# Reading the interface between a minibinder and a peroxiredoxin

The surface this binder covers is a helical stretch and its surrounding loops on a thioredoxin-dependent peroxiredoxin from Deinococcus. The binder is a 64-residue miniprotein with three helices. Every structure and every verdict on binding here comes from computation, and none from measurement.

Target sequence: MPLHTGDRVPDFTAQQDSGRPYAPAPGRWRVLFFFPKTATTHCQLQARRYQALAAEFQAHGVDIVGVNGDPKQEQARFRELCKLDYPLLDDRKQEITTLFGVLDDPWPDEEVRRPRRETFLVAPDGIITDHWTEVNPGQDAETVLARVRERMEAELQV

Starting binder: NLFSSEGLTPEEIEEGWRQFVQELIEEYRAAGVPEALLEALSQAKNDDRLDIRVDRALEEARAR

Computed backbone of the complex, before any changes:
């Protein structure tokens, strides 16, 4: 059953493109952006915009995490190409993609299925607070950061 | 600047993206990616299937 806003993300295990284990940092938010393929043009755009804004995300206590089913070696090359500092999760078994319910239908000329381009904002307690299903790769990072700022401002006023 | 830490308007992102794609097109053409795919890439907005076709063509061209 796909995850929705208000659901708690179940625990999952994952490795980063470096091979190191991934675990969410305690007390921090995270944005998980799913993207279909490393190093393609629009995936580069999306990933680079997140990197360009990474200091702003960090200043608000939000970690950036990218997810797709490409092998760790391809993800590592993508990191080098785009000079990314945030983790890319190795989801070759598509367990994370399936857990979030963003596995796309098979493409006609594709042997492997890929995640849809969808983005989730997750609070420190693991609750999905926001979900974007029709993500524009060029505007995603700006859109999410604006929502993060809105949420942080609302918390200060409460 | 598309890779600036400053927030960008949607129009600034689109313009910066067009410039970035043109740079990639020159690189991809030099590597041997077919012109029909490069023309499609220059005109596409959010077309992940096209992107994957271009990426495959690039991999094939570089493997030759």
């Amino acid at each position: 059953m796909p995850l929705h806003t208000g659901d708690r993300v179940p625990d999952f295990t994952a490795q980063q493109d470096s091979g190191r284990p991934y675990a969410p940092a305690p007390g921090r938010w995270r944005v998980l952006f799913f993207f279909p393929k490393t190093a393609t043009t629009h995936c580069q755009l999306q990933a680079r915009r997140y990197q360009a804004l990474a200091a702003e995300f960090q200043a608000h206590g939000v970690d950036i995490v990218g997810v797709n089913g490409d092998p760790k070696q391809e993800q590592a090359r993508f990191r080098e190409l785009c000079k990314l500092d945030y983790p890319l999760l190795d989801d070759r078994k598509q367990e994370i993609t399936t857990l979030f319910g963003v596995l796309d239908d098979p493409w006609p000329d594709e042997e492997v299925r890929r995640p849809r381009r969808e983005t989730f904002l997750v609070a420190p307690d693991g609750i999905i607070t926001d979900h974007w299903t029709e993500v524009n790769p060029g505007q995603d990072a700006e859109t999410v950061l604006a929502r993060v700022r809105e949420r942080m401002e609302a918390e200060l006023q409460v | 600047n598309l890779f600036s830490s400053e927030g960008l308007t949607p129009e600034e992102i689109e313009e910066g993206w067009r410039q970035f794609v043109q740079e990639l097109i020159e690189e991809y053409r030099a590597a041997g990616v077919p012109e029909a795919l490069l023309e499609a890439l220059s005109q596409a907005k959010n077309d992940d299937r096209l992107d994957i076709r271009v990426d495959r063509a690039l991999e094939e061209a570089r493997a030759r």

Each trial makes two replacements in the best design so far and is compared with it. Residues belong to the binder unless identified as the target's.

## Trial 1

What follows from changing serine 4 to arginine and arginine 56 to methionine?

Predicted stability barely moves, so the starting design stays. In the opening loop, Ser4 has a backbone hydrogen bond to target Arg49, whereas Arg4 only grazes target Arg49 and Ala52. In helix 3, Met56 gives up a salt bridge to target Glu110 but also removes a positive charge near target Arg114, effects that may offset each other.

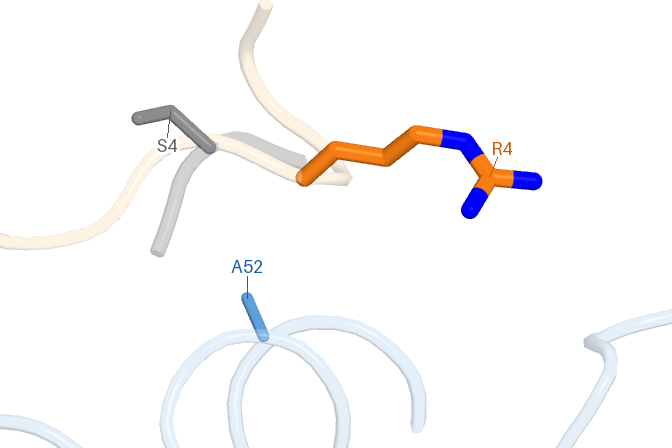
Serine 4 to arginine, with the old side chain in gray, the new one in orange and target Ala52 in blue. Dashes in these pictures mark polar contacts in a single prediction; a bond that most other predictions lack is treated as absent in the text.

## Trial 2

How does the complex respond to phenylalanine 20 to leucine and aspartate 48 to proline?

Neither gain nor loss is predicted. Position 20, in helix 1, stays hydrophobic and shifts from target Gln44 to target Leu45. In helix 3, Pro48 loses the salt bridge to target Arg117, keeps touching target Pro36 and adds target Trp107. Nonpolar contact may compensate for the missing charge pair.

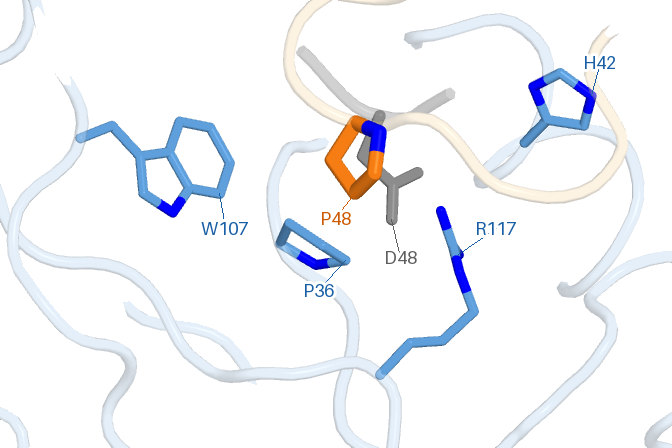
Aspartate 48 to proline, with target Pro36, His42, Trp107 and Arg117.

## Trial 3

What is the effect of tryptophan 17 to tyrosine with arginine 49 to isoleucine?

The prediction is essentially unchanged. In helix 1, Trp17 rests on target Thr41, His42 and Leu45; Tyr17 covers target His42, Leu45 and Gly138 and hydrogen-bonds to the histidine. In helix 3, Ile49 meets target Trp107 as arginine does, suggesting that this contact needs no charge.

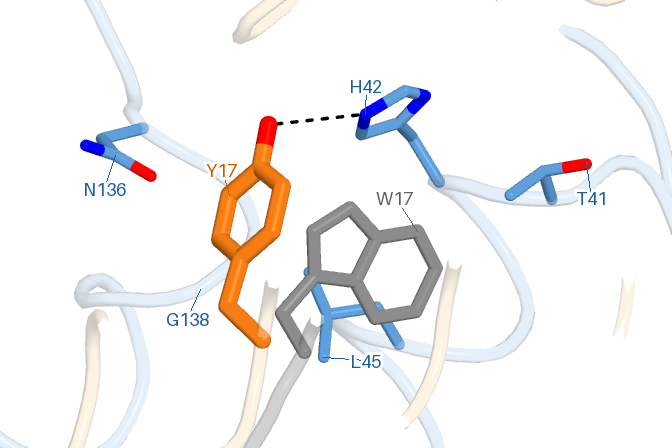
Tryptophan 17 to tyrosine, near target Thr41, His42, Leu45 and Gly138.

## Trial 4

What do glutamate 14 to arginine and lysine 45 to glutamate do together?

They bring a large predicted gain, and both are carried forward. Arg14, in helix 1, brushes target Gln139, where glutamate makes no lasting contact. In the loop before helix 3, Glu45 lacks lysine's backbone hydrogen bond to target His42 and only skims the surface.

These light contacts hardly explain the gain. It may reflect the redistributed charge or new hydrogen bonds elsewhere, from the Pro10 backbone to target Gln139 and from Tyr28 to target Thr41, though the latter also appears in trials 2 and 3.

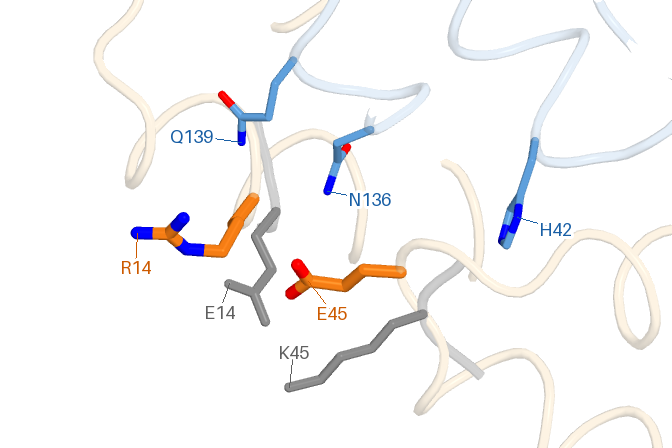
Lysine 45 to glutamate and glutamate 14 to arginine, with target His42, Asn136 and Gln139.

## Trial 5

How do two loop replacements, leucine 2 to asparagine and aspartate 47 to arginine, fare?

They are predicted to destabilize the complex greatly. Position 2 loses its backbone hydrogen bond to target Arg49, and position 47 its faint contact with target His42. Ser4, Glu6 and Leu8 also release target Arg49, so a displaced opening loop is a plausible cause.

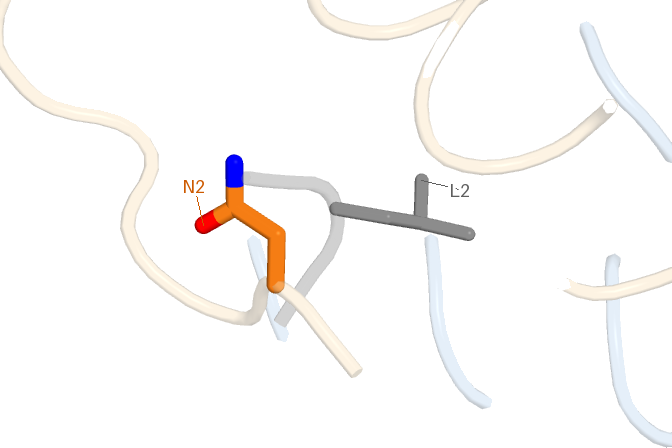
Leucine 2 to asparagine, with the old binder overlaid on the new pose and no target residue near enough to draw.

## Trial 6

What comes of glutamate 6 to asparagine and aspartate 47 to glutamate?

A large predicted loss follows. Position 6 trades its backbone hydrogen bond to target Arg49 for a hydrogen bond to target Glu56, and nearby Leu8 lets go of target Arg49 and Glu142. Glu47, like aspartate, only grazes target His42. The opening loop may again be responsible, but position 47 changes in both trials.

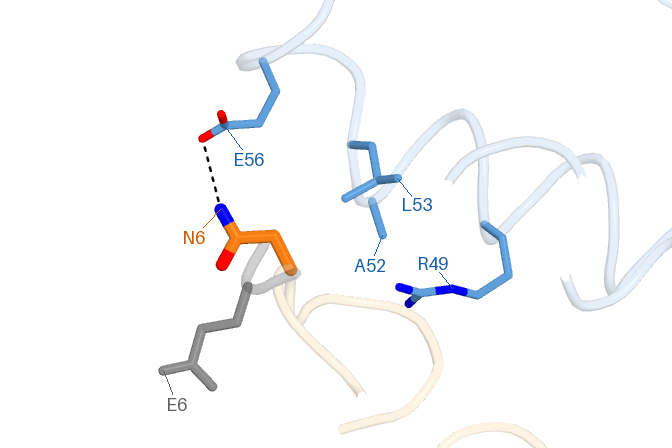
Glutamate 6 to asparagine, with target Arg49, Ala52, Leu53 and Glu56.

## Trial 7

In helix 3, what happens with aspartate 55 to glutamate and arginine 56 to valine?

The pair is predicted to be strongly destabilizing. Asp55 forms a salt bridge with target Lys37 and sits against target Thr40; glutamate, equally charged but one carbon longer, merely brushes them. Val56 cannot keep arginine's bridge to target Glu110, so neighboring charge pairs vanish together.

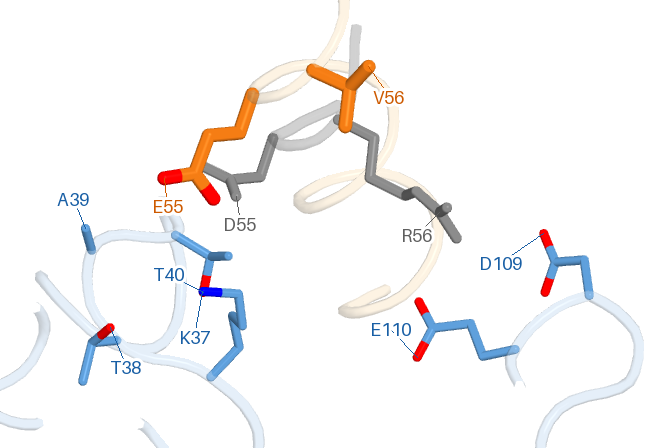
Aspartate 55 to glutamate and arginine 56 to valine, near target Lys37, Thr40 and Glu110.

## Trial 8

Where do glutamate 45 to lysine and aspartate 48 to glutamate lead?

They lead to a large predicted loss. Local contacts say little about why: Lys45 skims the same residues, and Glu48 keeps the bridge to target Arg117 while adding target Trp107. Farther away, the opening loop loses contacts with target Arg48 and Arg49. Undoing half of trial 4 may matter, but neither replacement is tested alone.

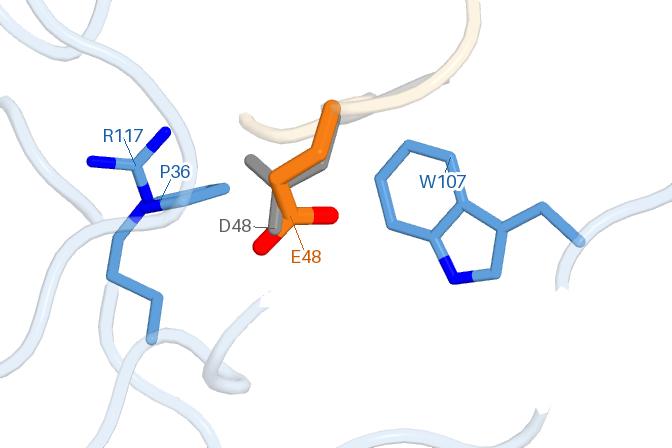
Aspartate 48 to glutamate, with target Pro36, Trp107 and Arg117.

## Trial 9

What results from arginine 49 to lysine and aspartate 55 to glutamate?

The predicted loss is large, although both charges are preserved. Lys49 retains arginine's contacts with target Trp107 and Pro108, while Glu55 again misses the bridge to target Lys37. This suggests that side-chain length matters at position 55.

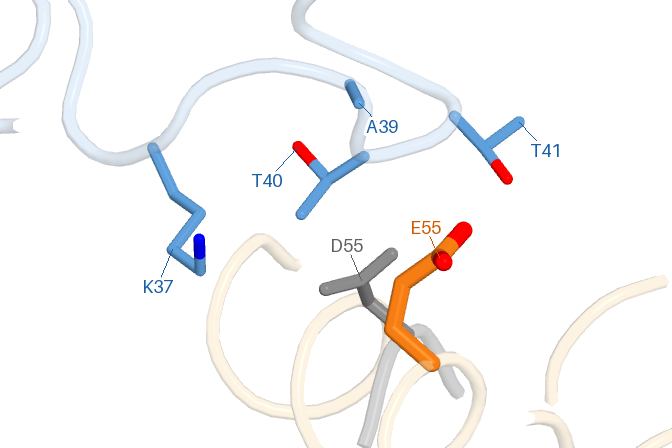
Aspartate 55 to glutamate, with target Lys37, Ala39, Thr40 and Thr41.

## Trial 10

How does the design take leucine 2 to proline and aspartate 51 to alanine?

Together they are predicted to destabilize the complex severely. Asp51, in helix 3, hydrogen-bonds to target Thr40 and the backbone of target Thr41 and His42. A target helix begins there, and its exposed amides would suit a carboxylate. Ala51 keeps only the packing against target Thr40. Pro2 also loses the backbone bond to target Arg49, so either replacement could contribute.

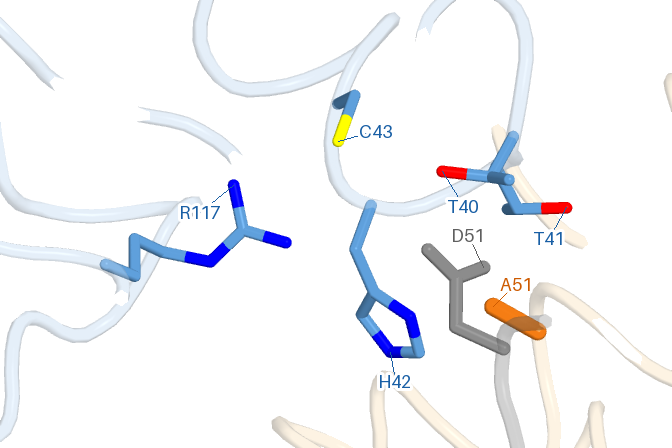
Aspartate 51 to alanine, near target Thr40, Thr41, His42 and Cys43.

## Trial 11

What about phenylalanine 20 to arginine with arginine 56 to leucine?

This gives a large predicted loss. Phe20 lies against target Gln44, Leu45 and Arg48; arginine abandons that packing and places a positive charge near target Arg48, which probably repels it. Leu56 also forfeits the bridge to target Glu110.

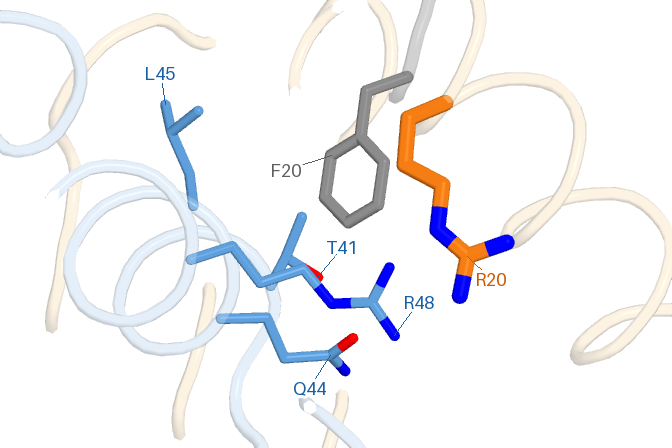
Phenylalanine 20 to arginine, with target Thr41, Gln44, Leu45 and Arg48.

## Trial 12

What do arginine 49 to isoleucine and aspartate 55 to threonine yield?

They yield a clear predicted loss, milder than in trials 7 and 9. Ile49 preserves the contacts with target Trp107 and Pro108. Thr55 still sits against target Thr40 but has no charge to pair with target Lys37, making it the likelier cause.

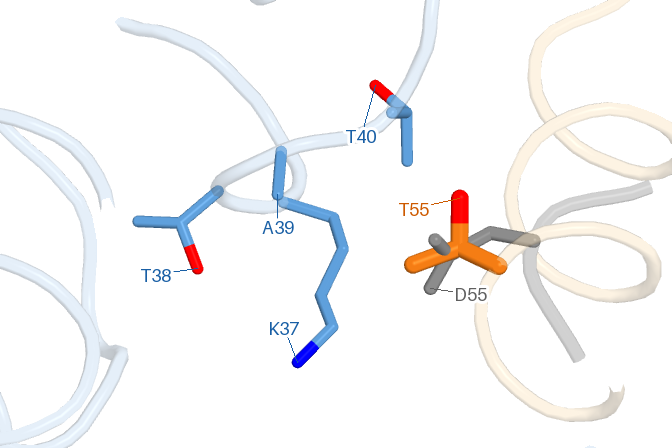
Aspartate 55 to threonine, with target Lys37, Thr38, Ala39 and Thr40.

## Trial 13

How do tryptophan 17 to asparagine and asparagine 46 to lysine affect the complex?

They are predicted to stabilize it, and both join the best design so far. Trp17 here touches only target Leu45. The smaller Asn17 keeps that contact and hydrogen-bonds to target Arg49 and the backbone of target Gly138, as suits an amide that can both donate and accept. In the loop, Lys46 swaps a hydrogen bond to the target Val135 backbone for packing there, and stays against target Pro137.

Target Arg49 also exchanges Ser4, Glu6 and Leu8 for Phe3 and Ile13. This new network may explain the gain, though the replacements cannot be separated.

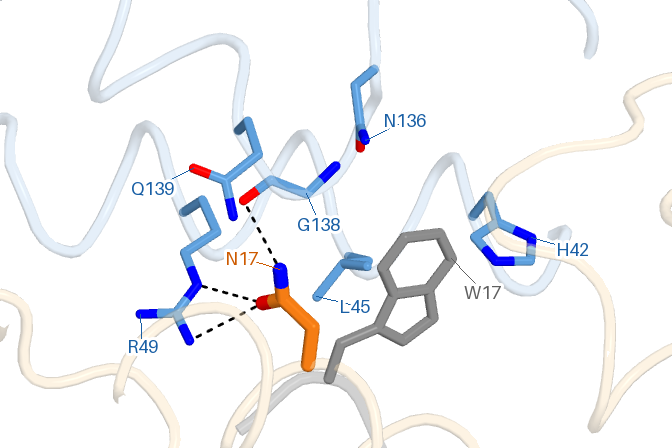
Tryptophan 17 to asparagine, near target Leu45, Arg49 and Gly138.

## Trial 14

What follows from glutamate 45 to phenylalanine and lysine 46 to tryptophan?

Predicted stability holds level, and neither is kept. Glu45 by now has a backbone hydrogen bond to target His42, whereas Phe45 makes no lasting contact. Trp46 covers target Val135 and Pro137, as lysine does, plus target His42 and Asn136, perhaps making up the difference.

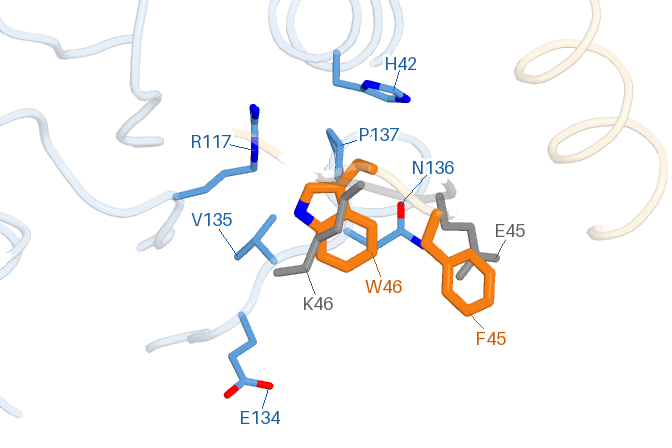
Lysine 46 to tryptophan and glutamate 45 to phenylalanine, near target His42, Val135, Asn136 and Pro137.

## Trial 15

What happens with leucine 24 to lysine and leucine 41 to tyrosine?

No appreciable change is predicted. Lys24, in helix 1, maintains leucine's contact with target Thr41, presumably through its hydrocarbon stem. Tyr41, in helix 2, also stays on that threonine and extends to target His42, while Val21 loses its contact with the threonine.

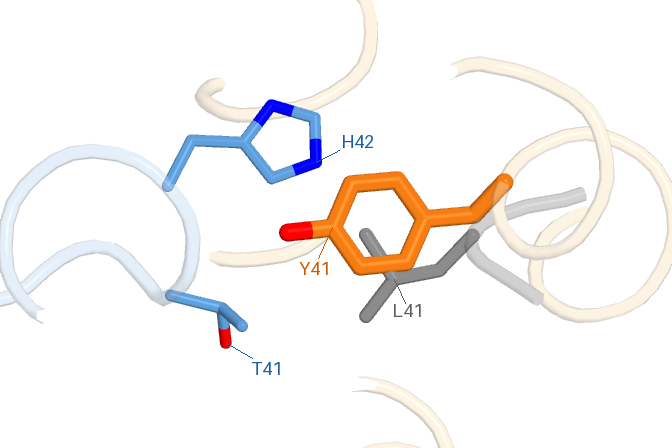
Leucine 41 to tyrosine, with target Thr41 and His42.

## Trial 16

How does leucine 41 to tyrosine combine with lysine 46 to isoleucine?

The result is a predicted tie with the best design so far, which stays. Tyr41 adds packing and a hydrogen bond to target His42, and Ile46 leaves target Val135 for the same histidine. Lost contacts elsewhere, including the Glu45 backbone bond to target His42, may cancel these additions.

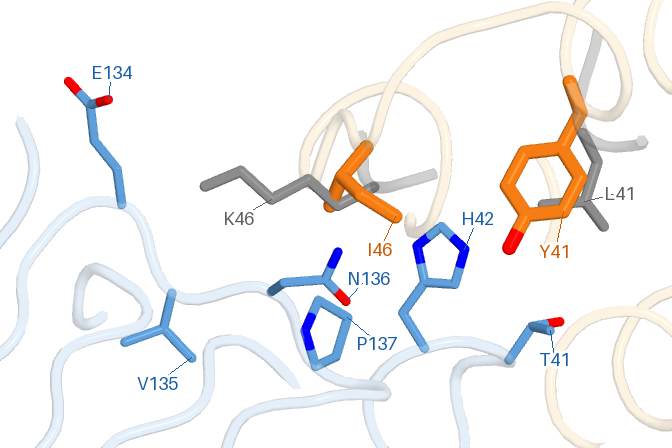
Lysine 46 to isoleucine and leucine 41 to tyrosine, near target Thr41, His42, Val135 and Pro137.

## What this target wants from a binder

The best design overall shows a large predicted gain over the start, with a confidently modelled interface. It carries glutamate 14 to arginine, tryptophan 17 to asparagine, lysine 45 to glutamate and asparagine 46 to lysine.

Its sequence: NLFSSEGLTPEEIREGNRQFVQELIEEYRAAGVPEALLEALSQAEKDDRLDIRVDRALEEARAR

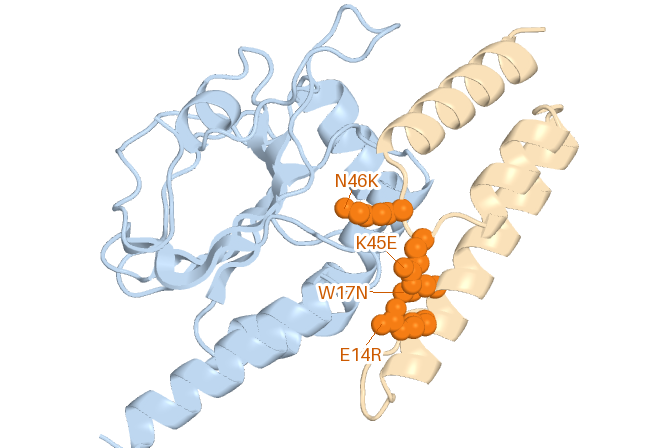
The whole final complex, with the target in pale blue, the binder in pale orange and side chains that differ from the start as orange spheres.

Because replacements come in pairs, each positional preference is an inference. In helix 3, the predictions favor short acidic side chains: Asp51 at the start of the target helix near His42, and Asp55 opposite target Lys37. Asp48 and Arg56 add salt bridges to target Arg117 and Glu110, although the starting design tolerates losing either. Ile52 and position 49 cover target Trp107, where hydrocarbon contact appears sufficient.

In helix 1, the predictions favor a hydrophobic residue at 20 against target Leu45, and a small amide at 17 linking target Arg49 and Gly138, accompanied by Lys46 in the loop. Arg14 and Glu45 are favored as a pair, for reasons the contacts leave open. Positions 24, 41 and 46 accept varied side chains, but extra bulk brings no predicted gain.

The predictions argue against lengthening or neutralizing Asp55, removing the carboxylate of Asp51, and placing a positive charge at 20 beside target Arg48. They also advise caution with Leu2, Glu6 and Asp47, and with any change that pulls the opening loop off target Arg49 without supplying new hydrogen-bond partners.